# Side-chain requirements for a nanobody against an aminoglycoside acetyltransferase

A surface that mixes hydrocarbon with polar groups poses a double problem: a binder must cover the nonpolar parts without depriving the polar ones of hydrogen bonds. The site studied here, on aminoglycoside 6'-N-acetyltransferase from Hyphomicrobiales, presented aromatic and aliphatic side chains alongside amides, carboxylates and accessible backbone. All structures and effects on binding were predicted by computation, not measured.

Target sequence: MFVFRPVTEADLPLLLRWLAEPHVRRWWGEPEVEAEEIRGHFSDPLVNPYLVLLDGEPIGYIQSYVVDGPEHPYGDQPAGTVGIDQFIGPRSHIGRGLGPQMIEAFVAGLFEQGVERIIIDPHPDNRPAIRAYEKAGFRVFDQRQTEDGPALMMARDRARRRERDD

Starting nanobody (VHH): EVQLVESGGGVVQPGRSLRLSCAASGFTLRNFGMSWVRQAPGKGLEWIGDIKLGGRTKYNPSLKSLVTISRDDSTNTLYLQMNSLRAEDTAIYYCAKQYLVPPDEYNLWGKGTLVTVSS

This is the structural model for those sequences.
Amino acid sequence: MFVFRPVTEADLPLLLRWLAEPHVRRWWGEPEVEAEEIRGHFSDPLVNPYLVLLDGEPIGYIQSYVVDGPEHPYGDQPAGTVGIDQFIGPRSHIGRGLGPQMIEAFVAGLFEQGVERIIIDPHPDNRPAIRAYEKAGFRVFDQRQTEDGPALMMARDRARRRERDD
Amino acid sequence: EVQLVESGGGVVQPGRSLRLSCAASGFTLRNFGMSWVRQAPGKGLEWIGDIKLGGRTKYNPSLKSLVTISRDDSTNTLYLQMNSLRAEDTAIYYCAKQYLVPPDEYNLWGKGTLVTVSS
Repeated sequence: MFVFRPVTEADLPLLLRWLAEPHVRRWWGEPEVEAEEIRGHFSDPLVNPYLVLLDGEPIGYIQSYVVDGPEHPYGDQPAGTVGIDQFIGPRSHIGRGLGPQMIEAFVAGLFEQGVERIIIDPHPDNRPAIRAYEKAGFRVFDQRQTEDGPALMMARDRARRRERDD
Repeated sequence: EVQLVESGGGVVQPGRSLRLSCAASGFTLRNFGMSWVRQAPGKGLEWIGDIKLGGRTKYNPSLKSLVTISRDDSTNTLYLQMNSLRAEDTAIYYCAKQYLVPPDEYNLWGKGTLVTVSS
């Protein structure tokens, strides 16, 4: 059972250790810089940082942000689009299909709350992440240069059908 | 910068209605789930209800017939309409911005507005 618990100050030492792991650091950057950026999210209500637990065990990190106006870097997306960033923390947990499962569980929660479109922006060379996102139902729609480098833009829209019998 | 400010509280007679406002600044209300929560003197927090991104509302079953939550996107303001007020409705009323997952956690609170129901 996946649980998404809001990150607190007490979680930062664990997150710093995970950010230092090679499989995270390669794509997220300098561990201390990234941990401080996560601390900054505590005072930004437009970004929701989460510790991810599986059966009570901390396994990863996910954050969501809302595209809240045309000034947002992704402001060409529909208003209220939610972007996500994530990693699996412990090295022992990568390559076991947990990434797609975690993403599916989180995406289901977002759709339940009325989110219509979810985006994710992996580095184009991060093929394992791209495969995980494809397994989680995301599809490529663009590629861009951002302040953080090239990004492969992927999206998943809420699957909804008109109710026939209702 | 990013804040919620409640208003509309005060002293009101039993049986009257009251509308509370919650003005949001620094973000667009309708892109987030929002809640009204109250705290009576000496009591814990009591959830009143939610409004979700699509405008769907849910209410505490014990209050459902007495309250209505609405939102005005043009003024970026959340409302709580309360009817048939009673002494037990005396409380500080807060609006709060939800986490989207799970929606029962909050990452932004207003300072609250006091409603006193007394004859």

Residues are numbered sequentially along each chain, not by an antibody scheme. Every replacement was in the binder, whose three binding loops are CDR1, CDR2 and CDR3.

## 1. Positions 99, 100 and 101

The first trial combined Tyr99→Lys, Leu100→Val and Val101→Tyr in CDR3. Tyr99 had rested on target Pro6, Asn48 and Tyr50, and Leu100 on target Leu110. Val101 had sat among target Phe4, Phe106, Gly109 and Leu110, its backbone hydrogen-bonded to target Tyr50. The replacements were predicted to leave the binder binding far less tightly than the starting design. No reliable pose emerged, but lost aromatic packing and crowding at position 101 were plausible causes.

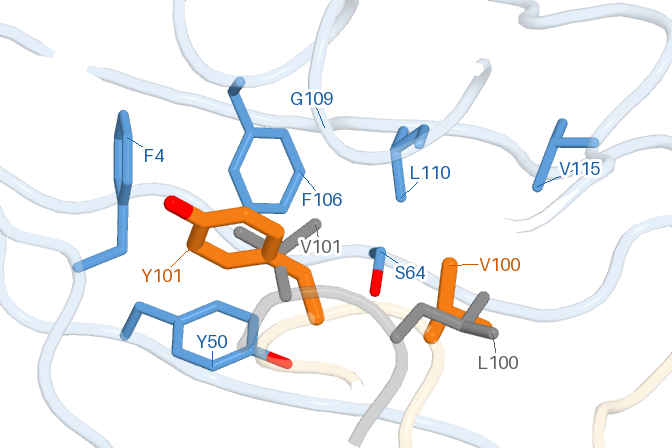
Val101→Tyr and Leu100→Val, with old side chains in gray, new ones in orange, and target residues including Phe4, Phe106 and Leu110 in blue. These views use one predicted model apiece and draw its polar contacts as dashes; the text counts only contacts that most of the models share.

## 2. Positions 99 and 107

Tyr99→Leu removed the same ring, while Asn107→Phe replaced a CDR3 amide hydrogen-bonded to target Asn48 and the backbone of target Pro45. With both, the modelled complex seemed far more loosely bound. Its geometry was uncertain, and either replacement could have been responsible.

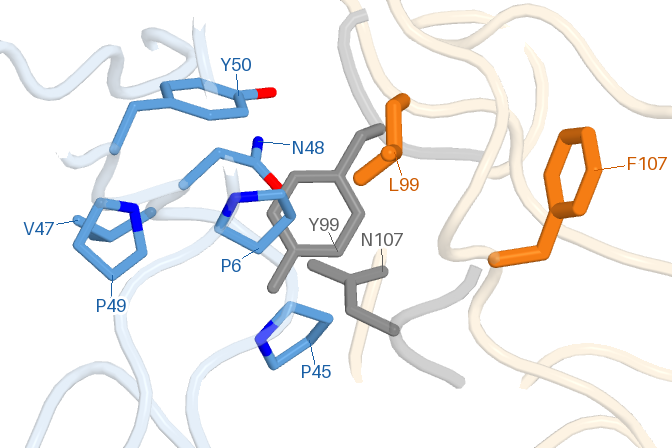
Tyr99→Leu and Asn107→Phe with target Pro6, Pro45, Asn48 and Tyr50.

## 3. Positions 53, 105 and 108

Leu53→Phe altered a CDR2 residue lying against target Gly114 and Val115. In CDR3, Glu105→Phe and Leu108→Arg replaced residues that respectively touched target Pro6 and grazed target Pro45. Carrying these, the binder formed a weaker predicted interaction than the best design so far. No dependable contacts were available to explain the loss.

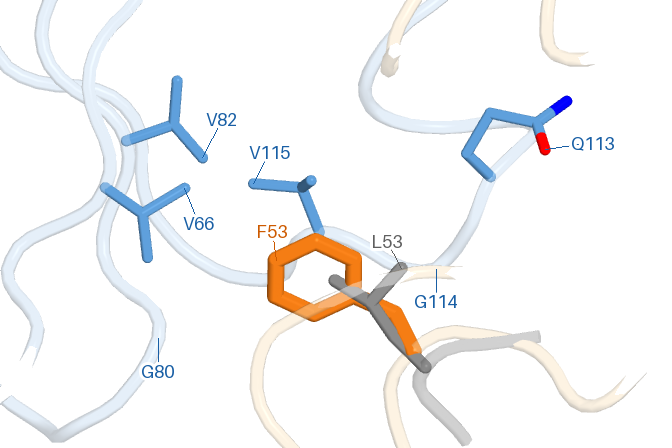
Leu53→Phe with target Gln113, Gly114 and Val115.

## 4. Positions 28, 101 and 107

Thr28→Ser changed a CDR1 residue that hydrogen-bonded to target Asp68 through both backbone and side chain. Val101→Ile added a carbon beside target Phe4 and Phe106, and Asn107→Ala removed the amide serving target Pro45 and Asn48. Together they were expected to leave the binder less tightly bound. The binder could not be placed with confidence, so the cost of each modest change remained unknown.

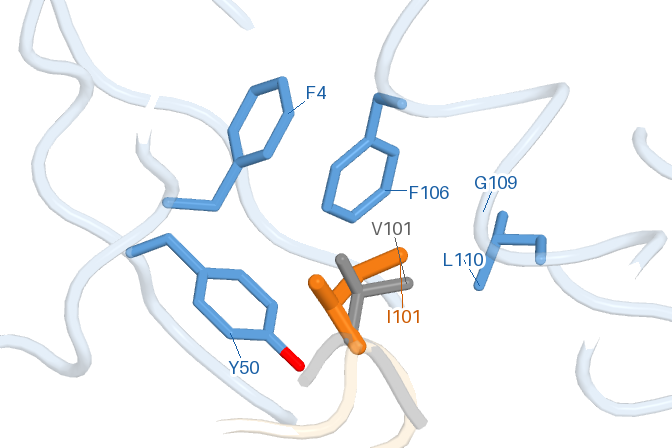
Val101→Ile with target Phe4, Phe106 and Leu110.

## 5. Position 107

Asn107→His was tried alone, at the contact with target Pro45 and Asn48. The computed complex seemed about as tightly bound as before, and the replacement was not retained. Histidine still touched Pro45 and bonded to Asn48, but lost the bond to Pro45's backbone. That bond was apparently dispensable, or was offset by new contacts such as a hydrogen bond from the binder's Leu100 backbone to target Asn48.

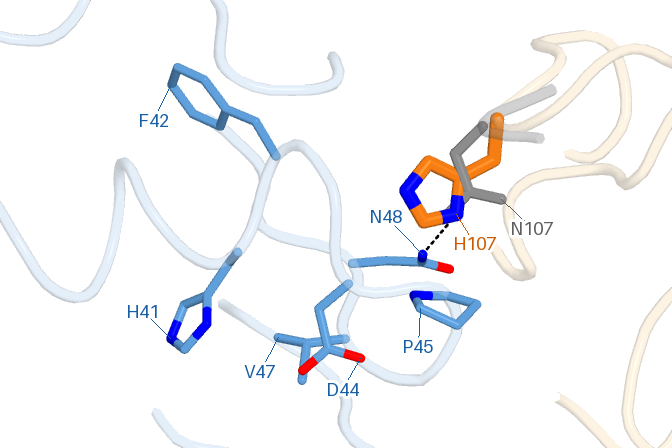
Asn107→His with target Asp44, Pro45 and Asn48.

## 6. Positions 30, 31 and 101

Arg30→Trp and Asn31→Tyr in CDR1 accompanied Val101→Met at the target's hydrophobic patch. Arg30 had brushed target Ala79, while Asn31 had hydrogen-bonded to target Asp68 and touched target Gly80. The predicted interaction was far weaker than that of the best design so far. Without a trustworthy pose, the loss could not be assigned to any one enlarged side chain.

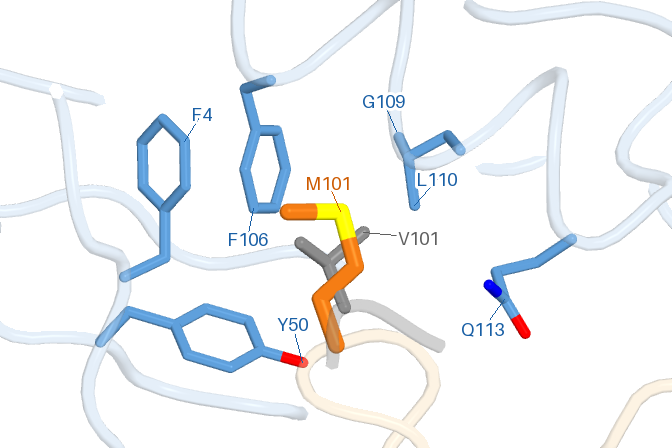
Val101→Met with target Phe4, Phe106 and Leu110.

## 7. Positions 102 and 107

Pro102→Ser replaced a CDR3 residue in marginal contact with target Phe4 and Tyr50, and Asn107→Gly deleted the side chain bonded to target Pro45 and Asn48. The pair was predicted to leave binding about as tight, and was not kept. Gly107 made no stable contact, but Ser102 hydrogen-bonded to the backbone of target Phe4, and the binder's Leu100 backbone to target Asn48 and Tyr50. Gains and losses may have cancelled.

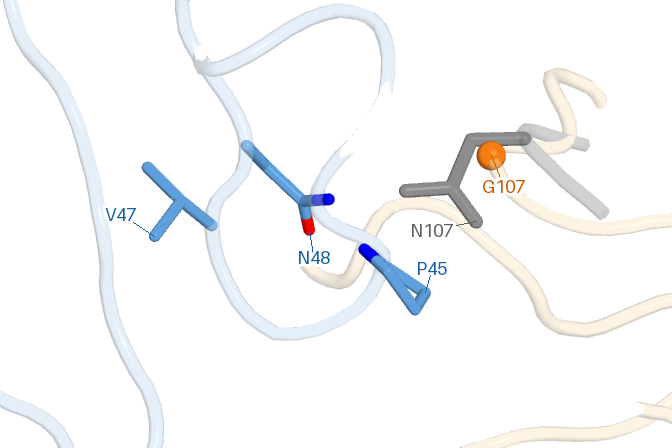
Asn107→Gly with target Pro45, Val47 and Asn48.

## 8. Positions 32 and 53

Phe32→Val shrank a CDR1 residue resting on target Leu46 and Val66, while Leu53→Met lengthened the one beside target Gly114 and Val115. The modelled complex seemed about as tightly bound, so the starting design stood. Val32 kept only Val66, whereas Met53 added target Gly80 to the leucine's contacts. Methionine's reach perhaps compensated for the missing ring.

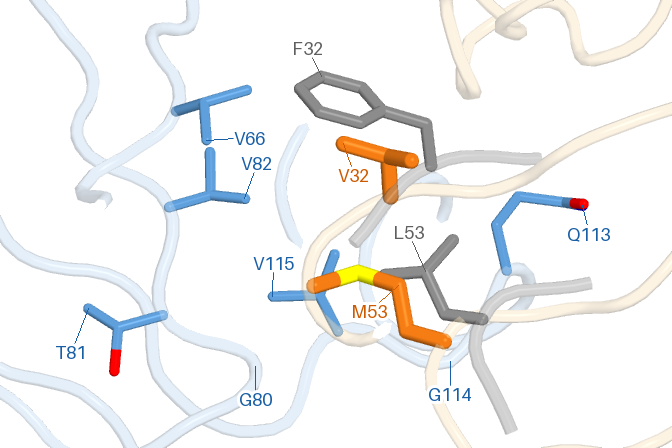
Leu53→Met and Phe32→Val with target Val66, Gly80, Gly114 and Val115.

## 9. Positions 52 and 101

Lys52→Gln neutralized a CDR2 residue that scarcely reached target Glu112 and Gln113, and Val101→Phe introduced a ring where valine had met target Phe4 and Phe106. Carrying both, the binder formed a far weaker computed interaction. No convincing pose resulted. Every variant with a larger residue 101 had now lost ground, suggesting limited room, although each carried other replacements.

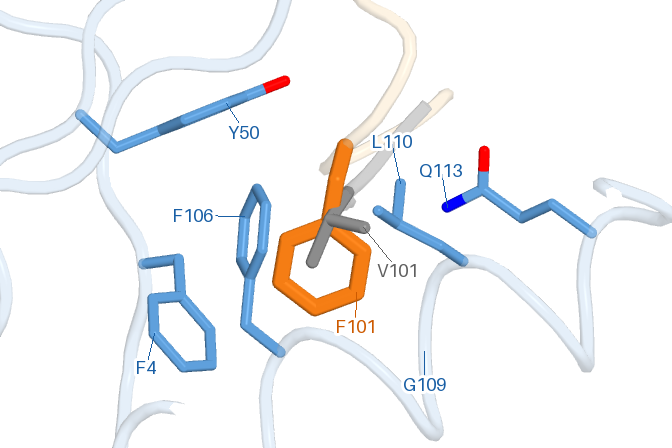
Val101→Phe with target Phe4, Phe106 and Leu110.

## 10. Positions 53 and 99

Leu53→Ile moved a side-chain branch beside target Gly114 and Val115, and Tyr99→Phe removed the hydroxyl from the ring on target Pro6, Asn48 and Tyr50. The pair was predicted to leave the binder binding more tightly, and both were carried forward.

Phe99 kept the ring's contacts, suggesting that the hydroxyl was unnecessary. Ile53 stayed on target Gly114, left Val115 and formed a backbone-to-backbone hydrogen bond with target Gln113, while binder Leu100 reached target Val82. The new bond or easier burial of the less polar ring could have helped, but their effects were not separated.

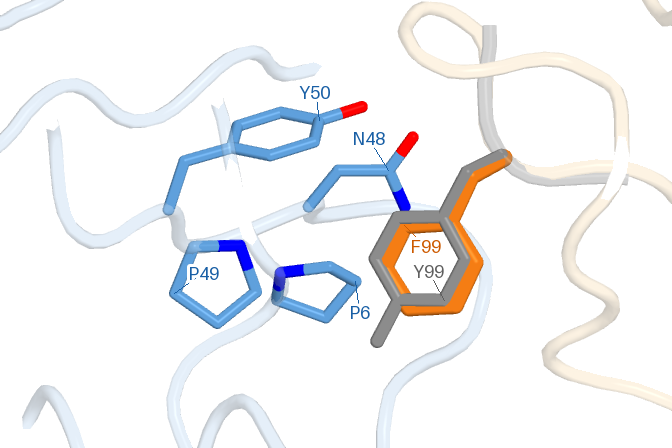
Tyr99→Phe with target Pro6, Asn48, Pro49 and Tyr50.

## 11. Positions 31, 52 and 107

Asn31→Val, Lys52→Phe and Asn107→Asp were made in the updated design. The asparagines had hydrogen-bonded to target Asp68 and the backbone of target Pro45, respectively, and the lysine had skirted target Glu112 and Gln113. The modelled complex seemed far more loosely bound than the best design so far. Its arrangement was unresolved, though aspartate, being charged and unable to donate a side-chain hydrogen bond, might have suited the Pro45 carbonyl poorly.

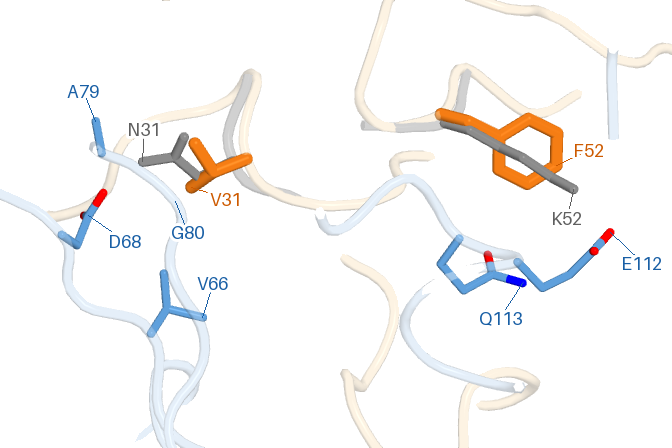
Asn31→Val and Lys52→Phe, laid onto the earlier design's pose, with target Asp68, Gly80, Glu112 and Gln113.

## 12. Positions 27, 32 and 103

Phe27→Val and Phe32→Met removed two CDR1 rings from target Leu46, while Pro103→Leu changed a CDR3 residue against target Gln113. The predicted interaction was far weaker than that of the best design so far. No pose was secure enough to show why; reduced cover of Leu46 and a more flexible CDR3 were both possible.

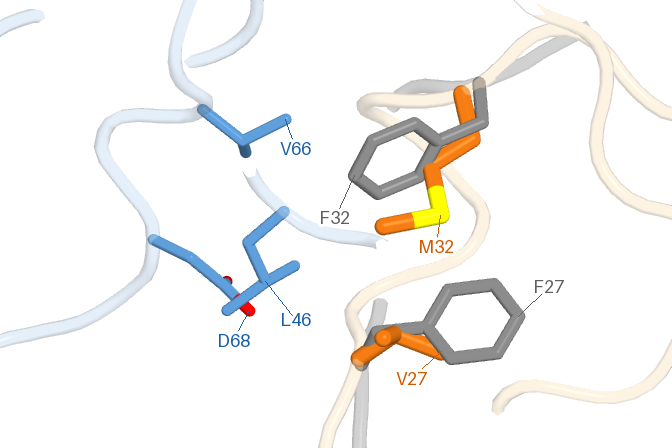
Phe32→Met and Phe27→Val with target Leu46, Val66 and Asp68.

## 13. Position 31

Asn31→Tyr, this time alone, replaced the amide that bonded to target Asp68 and touched target Gly80. It was predicted to leave the binder more tightly bound, and was retained. Tyrosine gave up the hydrogen bond but lay across target Val66, Asp68, Ala79 and Gly80, so broader packing probably outweighed the lost polar contact. The loss in trial 6 therefore more likely involved Arg30→Trp or Val101→Met.

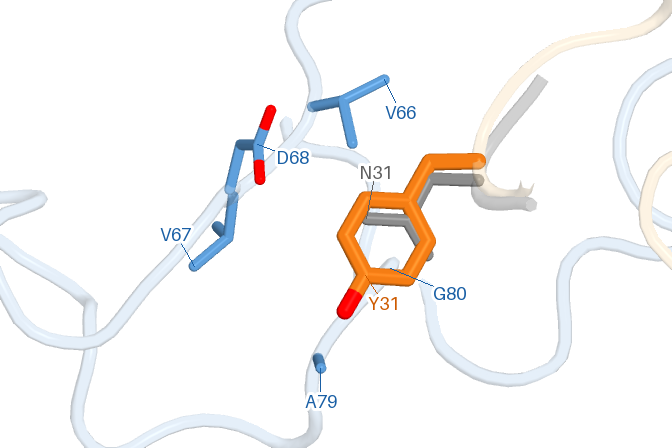
Asn31→Tyr with target Val66, Asp68, Ala79 and Gly80.

## 14. Positions 28 and 100

Thr28→Ser removed a methyl group from the residue bonded to target Asp68. Leu100→His replaced a residue that lay on target Val82 and Leu110, its backbone bonded to target Asn48. With both, the computed complex seemed far more loosely bound.

Ser28 lost the hydrogen bonds and only grazed Asp68. His100 kept the leucine's contacts and added hydrogen bonds to target Asn48, Tyr50 and Ser64, while binder Pro102 and Pro103 lost their packing. Threonine's branch may have held CDR1 in position against Asp68, although a cost of burying histidine could not be excluded.

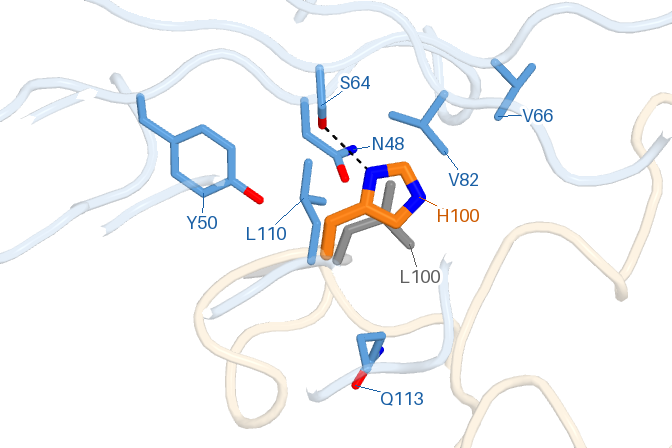
Leu100→His with target Asn48, Tyr50, Ser64 and Leu110.

## 15. Positions 28, 54 and 99

Thr28→Ile removed the hydroxyl bonded to target Asp68, Gly54→Glu added charge where CDR2 brushed target Gln113, and Phe99→Ile removed the ring from target Pro6, Asn48 and Tyr50. The binder formed a far weaker predicted interaction than the best design so far.

Ile28 found no lasting partner, Glu54 made only glancing contacts, and Ile99 lost Asn48. Binder Leu100 and Pro102 also lost contacts, suggesting that the ring had helped to seat neighbouring CDR3 residues.

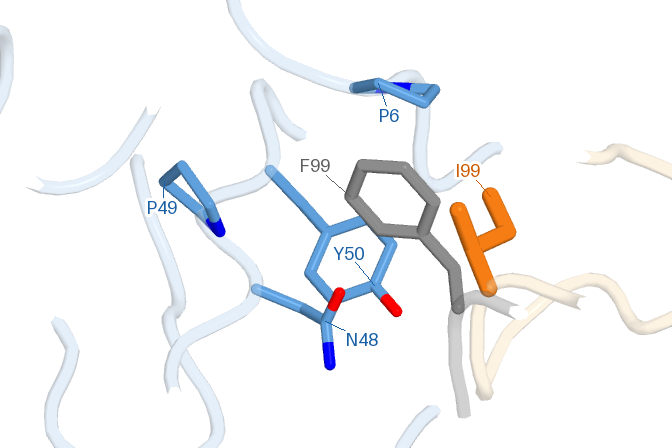
Phe99→Ile with target Pro6, Asn48, Pro49 and Tyr50.

## 16. Positions 55, 99 and 102

Gly55→Glu changed a CDR2 residue with no consistent target contact, while Phe99→Met and Pro102→Arg replaced residues that both touched target Tyr50. They were expected to leave the binder binding far less tightly. The pose was indeterminate, but the result fitted a preference for an aromatic residue 99, since variants with lysine, leucine or isoleucine there had also fared much worse.

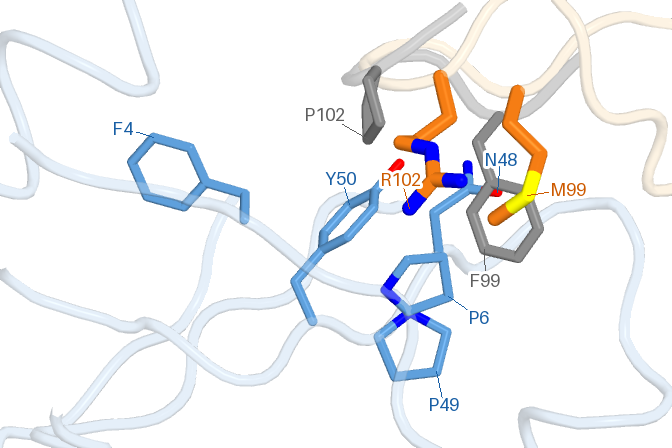
Phe99→Met and Pro102→Arg with target Phe4, Pro6, Asn48 and Tyr50.

## 17. Positions 100, 102 and 105

Leu100→His, Pro102→Ser and Glu105→Trp were combined in CDR3. On the target, the leucine had lain against Val82 and Leu110, the proline against Tyr50, and the glutamate against Pro6. The modelled complex seemed more tightly bound, and all three were kept.

His100 touched target Leu110 and Gln113, hydrogen-bonding through its side chain to target Asn48 and through its backbone to Asn48, Tyr50 and Gln113. Ser102 bonded to the backbone of target Phe4, and Trp105 rested on target Pro6. Binder Gln98 gained a hydrogen bond to Gln113 as binder Pro103 lost that contact. The polar network and the ring against proline may both have helped, but no replacement was isolated. Histidine's acceptance here made Thr28→Ser the likelier liability in trial 14.

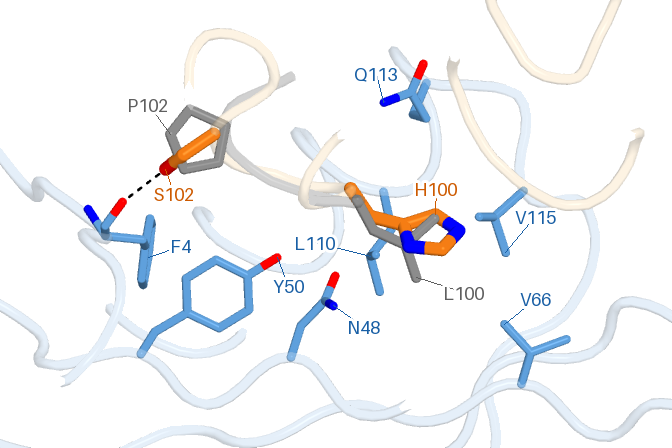
Leu100→His and Pro102→Ser with target Phe4, Asn48, Tyr50 and Gln113.

## The final design and the preferences of the site

The design from trial 17 was the best overall, predicted to bind far more tightly than the start and with a confidently modelled interface. It carried Asn31→Tyr, Leu53→Ile, Tyr99→Phe, Leu100→His, Pro102→Ser and Glu105→Trp.

Final sequence: EVQLVESGGGVVQPGRSLRLSCAASGFTLRYFGMSWVRQAPGKGLEWIGDIKIGGRTKYNPSLKSLVTISRDDSTNTLYLQMNSLRAEDTAIYYCAKQFHVSPDWYNLWGKGTLVTVSS

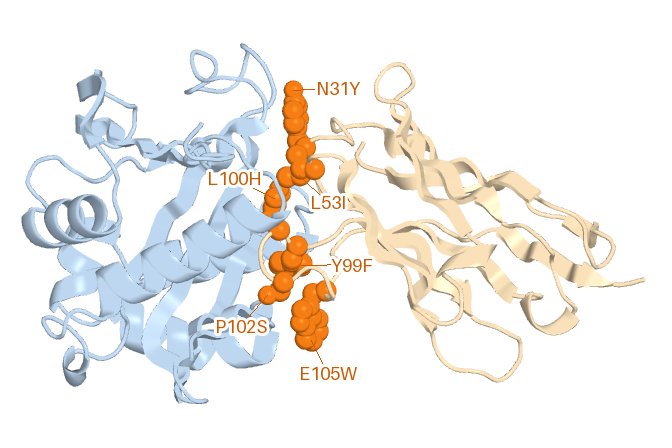
The whole final complex, with the target in pale blue, the binder in pale orange, and side chains differing from the start as orange spheres.

The predictions favored a CDR3 with an aromatic ring at position 99, against target Pro6, Asn48 and Tyr50, and a compact valine at 101, among target Phe4, Phe106, Gly109 and Leu110. Around these, they favored hydrogen-bonding His100 and Ser102 together with aromatic Trp105. In CDR1 they favored threonine at 28 to engage target Asp68 and a broad tyrosine at 31, the only gain traced to a single replacement. Binder position 53 accepted aliphatic side chains, while 107 tolerated histidine, or glycine alongside Ser102.

The predictions disfavored designs that enlarged the binder's Val101, removed its ring at 99, replaced Thr28, or gave up Phe27, Phe32 and Pro103 together. These cautions were inferred from combined replacements, and were best supported at positions 28, 99 and 101, where the losses recurred.